# Reading a nanobody interface on a TetR family regulator

The nanobody covers a mostly helical surface of a putative TetR family transcriptional regulator from Mycobacteroides abscessus, where hydrophobic side chains lie among charged ones.

Target sequence: MDDLLKAVCVEIQRRRAAEWAKLLNPVTTGSDVAADELATILARYVSDSCNAHSVTGKLARAHHALMVIAQHRPVLHLSLAEENREHVRLLREALQRMKASASHLDAVLVSKYLTGAVAEQLAIPDAGLAPQADITALLAALT

Starting nanobody: DVQLVESGGGLVQPGGSLRLSCAASESISDIYFLAWYRQGPGEQRELVAVIFDGGSTAYADSVKGRFTISRDNAKNMVYLLMSNLRPEDTAVYYCNRLFFDPWGQGTQVTVSS

Predicted complex (target, then binder):
């Protein structure tokens, strides 16, 4: 069970990393970006993660299920921690196009919001989530 | 959502073989991975075999060398070929793609003399 579960986890993580890079690579390789432009891009990530029919949304549901399972399956802890570090690293690179001095902590805080917003929307679909407005306020506070 | 319907279970003697089928209601060619699970009497459901969209496979240790998962994207089918069956393989077998997705009815496999 644990080896098979770990193999599935790693493959989900590989696919999630590809979707994350596809979203952010235009930002990290492009010109500097305004806070509202980056907020729109990150809000799209939340929307896609909550779409049950999109690749990103199917992977988000699988990821959140793995997070719940990990509470009782320590074999998943190292790979999930590694995925989170890479997620945050690329996010920081994107934030640095908005604000060159963006810190690791800035990226962690934005990442925690994104993860929480997706988790809440998956659990409570009609909760009235407003990710564009929330992310705009968060990014404004960083600048 | 894609519906996945299991079939092909039955009563088989120890050492026998059986092929389970899983029919999908929609195309499976872009489905990330497909898996067989099983649940024995009084036990939790466990992952048995997985096949990824690129064709690579992985198996639980308890079935390695005895079970083979395959997919036929053209027919929207997933299969589990079970060989050298043992009484401990007795379970309801389920086909699914994600943890916590809705489960089908499953197909009963009983290995008994």

Nothing here is measured: the structures are predicted, and each mutation's effect is inferred from how the model scores the interface. Numbering is sequential along each chain and follows no antibody scheme. Every mutation is made in the binder, on the best design so far, called the reference.

## Y32R

Problem: What does Y32R do in CDR1?

Solution: Predicted affinity falls steeply. Binder Y32 lies against target I12, R15 and L59, whereas the mutant has no reliable pose. Arginine probably suits neither the hydrophobic pair nor the positive R15.

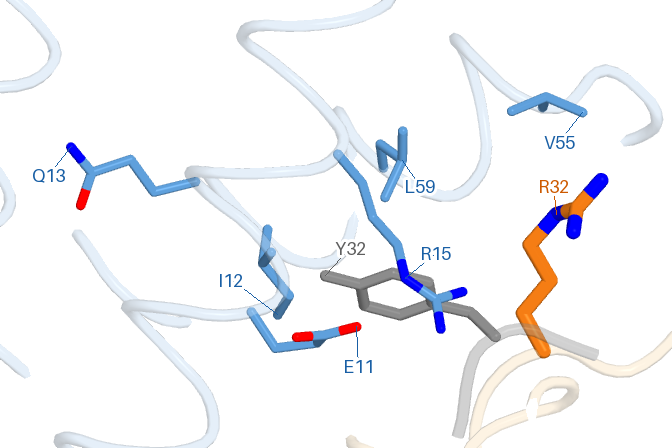
Y32R near target I12, R15 and L59, with the old side chain gray, the new one orange and target residues blue. Throughout, dashed lines are the polar contacts of just the one model drawn; some don't hold up in repeat predictions, and the text doesn't count them.

## A58W and D101Q

Problem: How does A58W in CDR2 fare with D101Q in CDR3?

Solution: The mutant underperforms badly in silico. Binder A58 grazes target L4, and binder D101 has no consistent partner. Tryptophan may be too bulky, but the mutant's placement is uncertain and either mutation could be responsible.

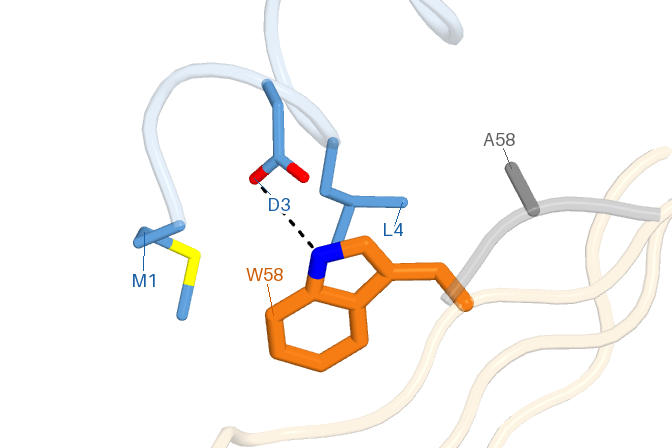
A58W beside target M1, D3 and L4.

## F33H and D53Y

Problem: What follows from F33H in CDR1 plus D53Y in CDR2?

Solution: This pair is far inferior by the score. Binder F33 covers target V8 and I12, while binder D53 forms a salt bridge with target R15. No dependable pose remains, plausibly because one mutation adds polarity at a hydrophobic contact and the other removes a complementary charge.

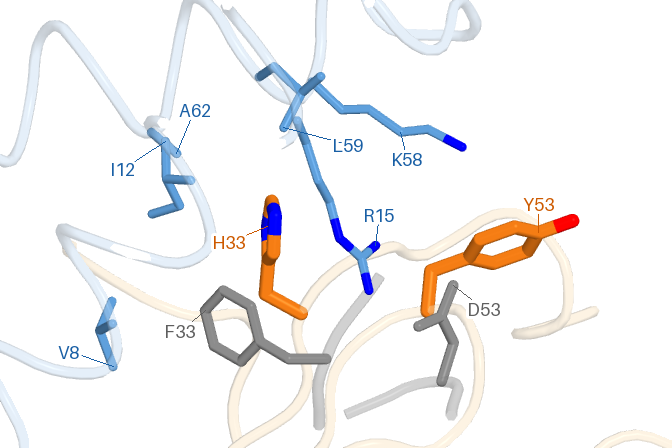
F33H and D53Y with target V8, I12 and R15.

## Y32H and F33Y

Problem: How does CDR1 respond to Y32H with F33Y?

Solution: Predicted affinity drops sharply. Both original rings rest on target I12, and the model cannot place the mutant with confidence. The replacements are still aromatic but more polar, which may be costly against this aliphatic surface.

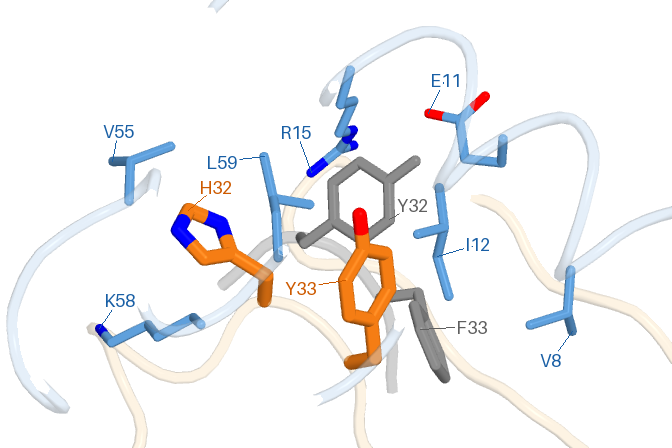
Y32H and F33Y around target V8, I12, R15 and L59.

## F52N

Problem: What is the effect of F52N in CDR2?

Solution: The mutant underperforms in silico. Binder F52 lies across target V8 and E11, and with asparagine the pose becomes uncertain. A small amide probably cannot replace the ring's broad nonpolar face.

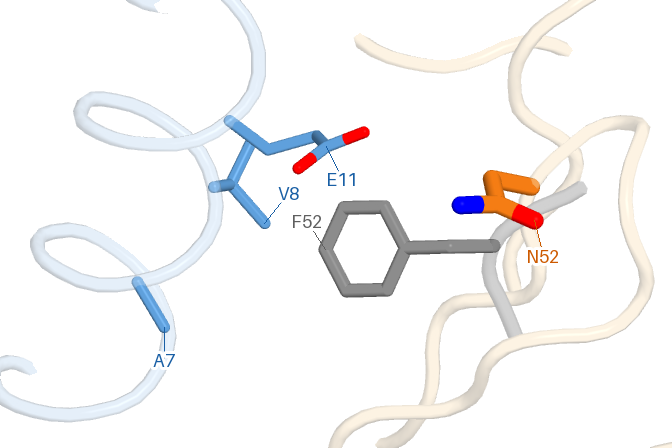
F52N next to target A7, V8 and E11.

## Y32R and F100I

Problem: What happens when Y32R is joined by F100I in CDR3?

Solution: The score ranks this mutant far below the reference. Binder Y32 normally meets target I12, R15 and L59, and binder F100 meets target A65, but no trustworthy pose emerges. Y32R alone is already very damaging, so little can be learned about F100I.

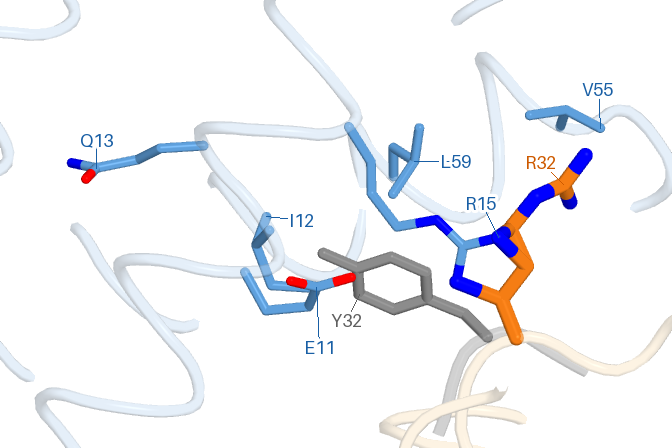
Y32R among target I12, R15, V55 and L59.

## D53S and F99L

Problem: How does D53S in CDR2 perform with F99L in CDR3?

Solution: A large fall in predicted affinity follows. Serine lacks the charge that pairs binder D53 with target R15, and leucine is smaller than binder F99, which rests on target L5 and I69. Either loss could explain why the model finds no convincing pose.

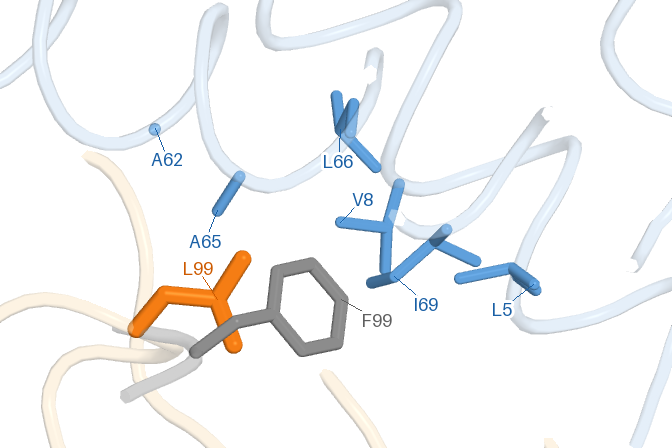
F99L facing target L5, A65 and I69.

## V50L

Problem: What does V50L do in CDR2?

Solution: In silico, it underperforms by a wide margin. Binder V50 sits against target V8, and the leucine mutant has no well-defined placement. Both side chains are hydrophobic, so extra length or different branching is the likely difficulty.

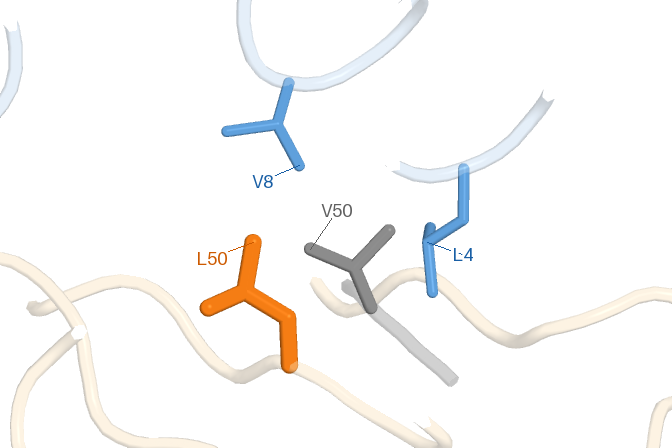
V50L opposite target L4 and V8.

## G54D and S56V

Problem: How do G54D and S56V together affect CDR2?

Solution: Predicted affinity rises, and this mutant becomes the reference. Neither original residue has a lasting target contact. Now binder D54 forms a salt bridge with target R15, which binder V56 brushes. Binder F52 trades target V8 for I12 and R15, and framework D61 comes against target D3. The added charge pairing is a plausible cause, although neither mutation is tested alone.

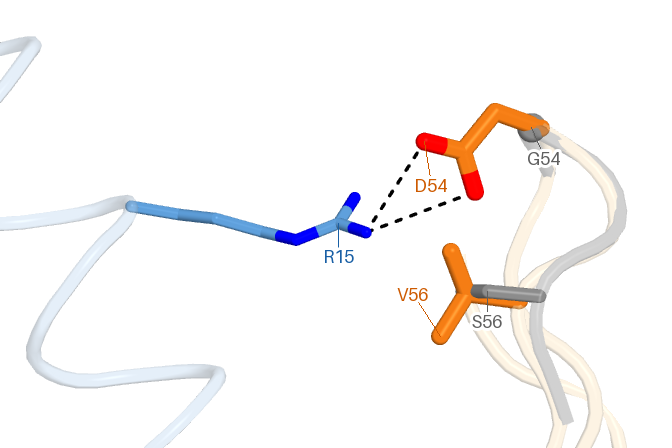
G54D and S56V near target R15, with the old binder superimposed on the new pose.

## F52K and Y59W

Problem: With D54 and V56 in place, what comes of F52K plus Y59W in CDR2?

Solution: The mutant is greatly inferior by the score and cannot be reliably positioned. Binder F52 spans target E11, I12 and R15, while binder Y59 skims target L4. Lysine could pair with E11, but losing the ring and approaching the positive R15 may outweigh that. The tryptophan's share is unknown.

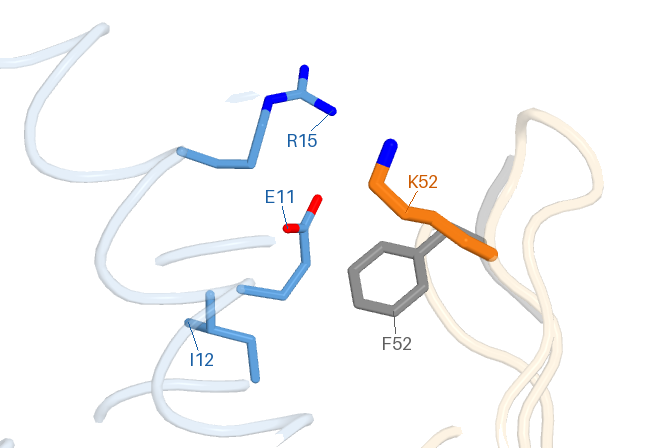
F52K alongside target E11, I12 and R15.

## Y32R with D54 and V56 present

Problem: What does Y32R do in the CDR1 of this reference?

Solution: Predicted affinity falls a long way. Binder Y32 now hydrogen bonds to target R15 and lies against R15, V55, K58 and L59. Arginine keeps only V55 and K58. Lost packing and a positive charge beside the target's lysine probably both hurt.

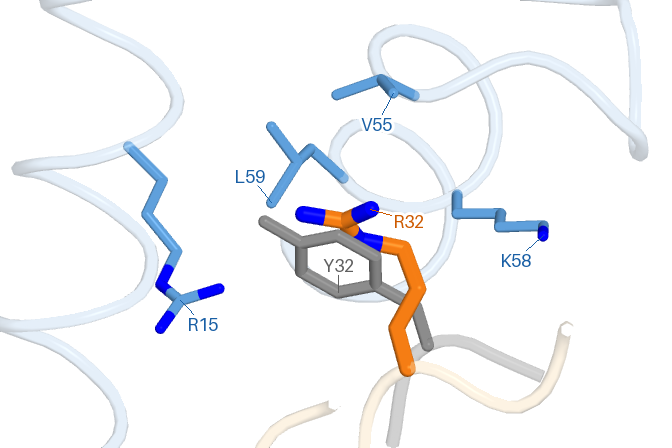
Y32R with target R15, V55, K58 and L59.

## D30A and Y32H

Problem: How does D30A combine with Y32H in CDR1?

Solution: The pair underperforms in silico. Binder position 30 keeps its backbone hydrogen bond to target K58, though it loses its charge. Binder H32 retains target K58 but gives up R15, V55 and L59. This reduced coverage may explain the result, but D30A could contribute.

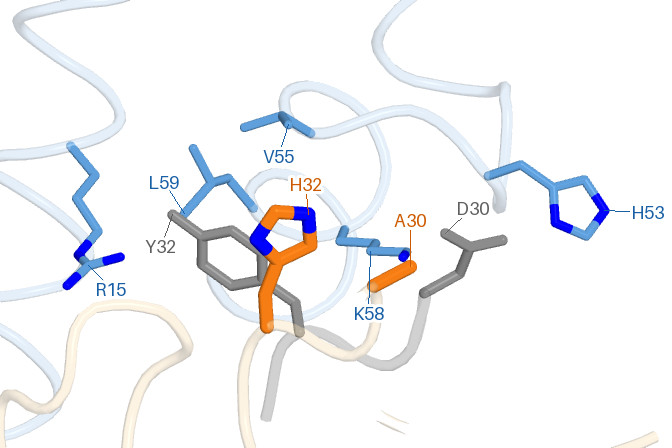
D30A and Y32H near target H53, K58 and L59.

## D53N and A58E

Problem: What results from D53N with A58E in CDR2?

Solution: By the score, the mutant is much inferior. Binder N53 only grazes target R15, where aspartate makes a salt bridge. Binder A58 lightly touches target L4 and V8, whereas glutamate brings negative charge close to target E11. Lost attraction and added repulsion are both plausible causes.

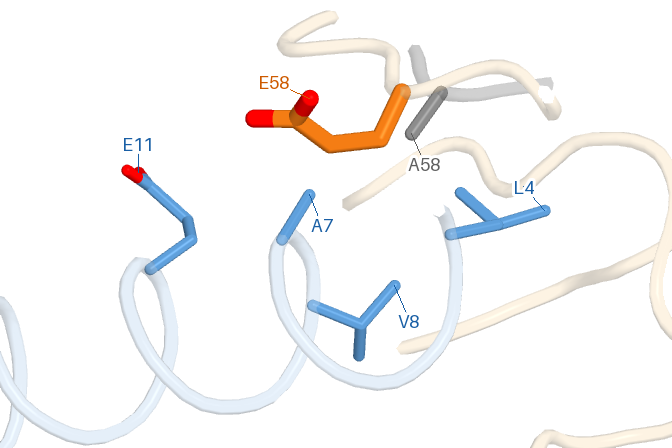
A58E near target L4, V8 and E11.

## F52I and L98M

Problem: How does F52I in CDR2 fare with L98M in CDR3?

Solution: Predicted affinity declines. Binder I52 keeps target R15 but loses E11 and I12. Binder M98 settles on target V8, where leucine only skims V8 and I12.

The rest of the interface shifts too. Binder D53 switches its salt bridge from target R15 to K58, binder D30 exchanges its backbone hydrogen bond to target K58 for a hydrogen bond to target H53, and binder Y32 leaves target V55. Isoleucine may cover too little surface, though its effect is not isolated.

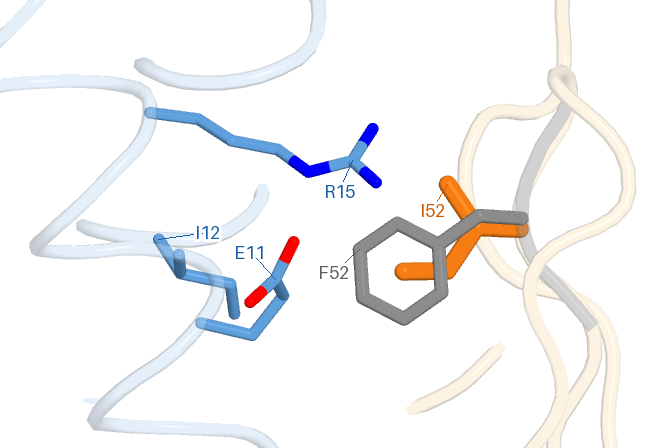
F52I against target E11, I12 and R15.

## Y32L and A58L

Problem: What follows from Y32L in CDR1 plus A58L in CDR2?

Solution: This mutant outperforms the reference in silico and replaces it. Binder L32 keeps target K58 and L59, giving up V55 and R15, including the hydrogen bond. Binder L58 rests on target A7 and V8, where alanine only brushes L4 and V8. Binder D53 gains a salt bridge with target K58, and binder F33 loses target A62.

Leucine may suit both sites by supplying nonpolar surface without charge or great bulk. Tyrosine's hydrogen bond appears dispensable here, but the credit cannot be divided between the mutations.

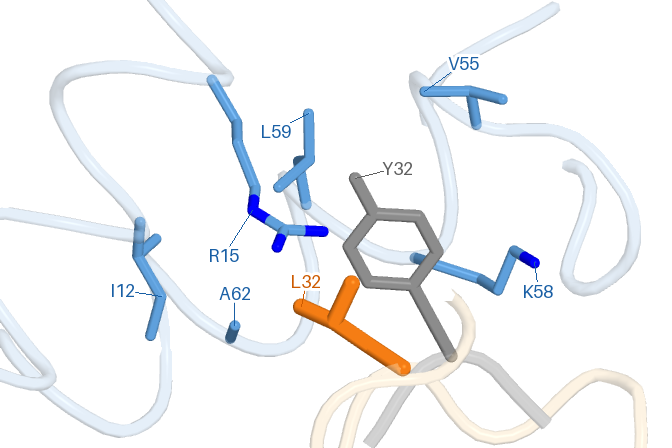
Y32L beside target R15, K58 and L59.

## F33L

Problem: With L32 and L58 carried forward, what does F33L do in CDR1?

Solution: The mutant is superior by the score and becomes the reference. Binder L33 keeps target I12 but releases V8. Meanwhile binder V50 gains target L4, and binder L98 gains target I69. A smaller side chain that remains hydrophobic may let the neighboring surfaces settle together.

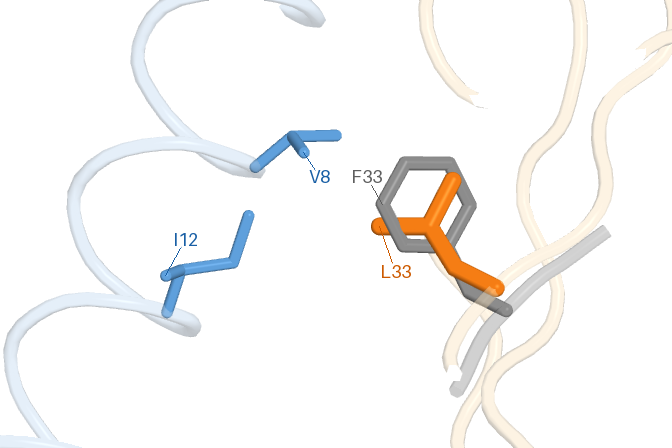
F33L with target V8 and I12.

## What this target wants

The best design carries Y32L, F33L, G54D, S56V and A58L. It far outperforms the starting nanobody in silico, and its interface is predicted with confidence.

Final nanobody: DVQLVESGGGLVQPGGSLRLSCAASESISDILLLAWYRQGPGEQRELVAVIFDDGVTLYADSVKGRFTISRDNAKNMVYLLMSNLRPEDTAVYYCNRLFFDPWGQGTQVTVSS

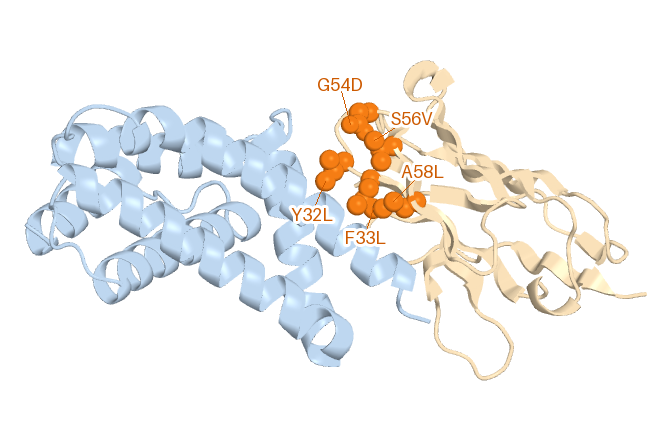
The final complex, with the target pale blue, the binder pale orange and side chains that differ from the start as orange spheres.

The predictions favor closely fitted hydrophobic side chains: binder L32 on target K58 and L59, binder L33 on target I12, binder V50 on target L4 and V8, and binder L58 on target A7 and V8. They also favor keeping the ring of binder F52 across target E11, I12 and R15. Binder L47, L98 and F99 extend the modelled packing over target L4, L5, A65, L66, I69 and R73, though none is tested alone.

Acidic side chains are favored near the target's positive charges, with binder D53 pairing with target R15 and K58, and binder D54 with target R15.

On the binder, the predictions argue against arginine at 32, leucine at 50 and asparagine at 52. Evidence from paired mutations also discourages more polar rings at 32 and 33, lysine or isoleucine at 52, loss of the charge at 53, and tryptophan or glutamate at 58.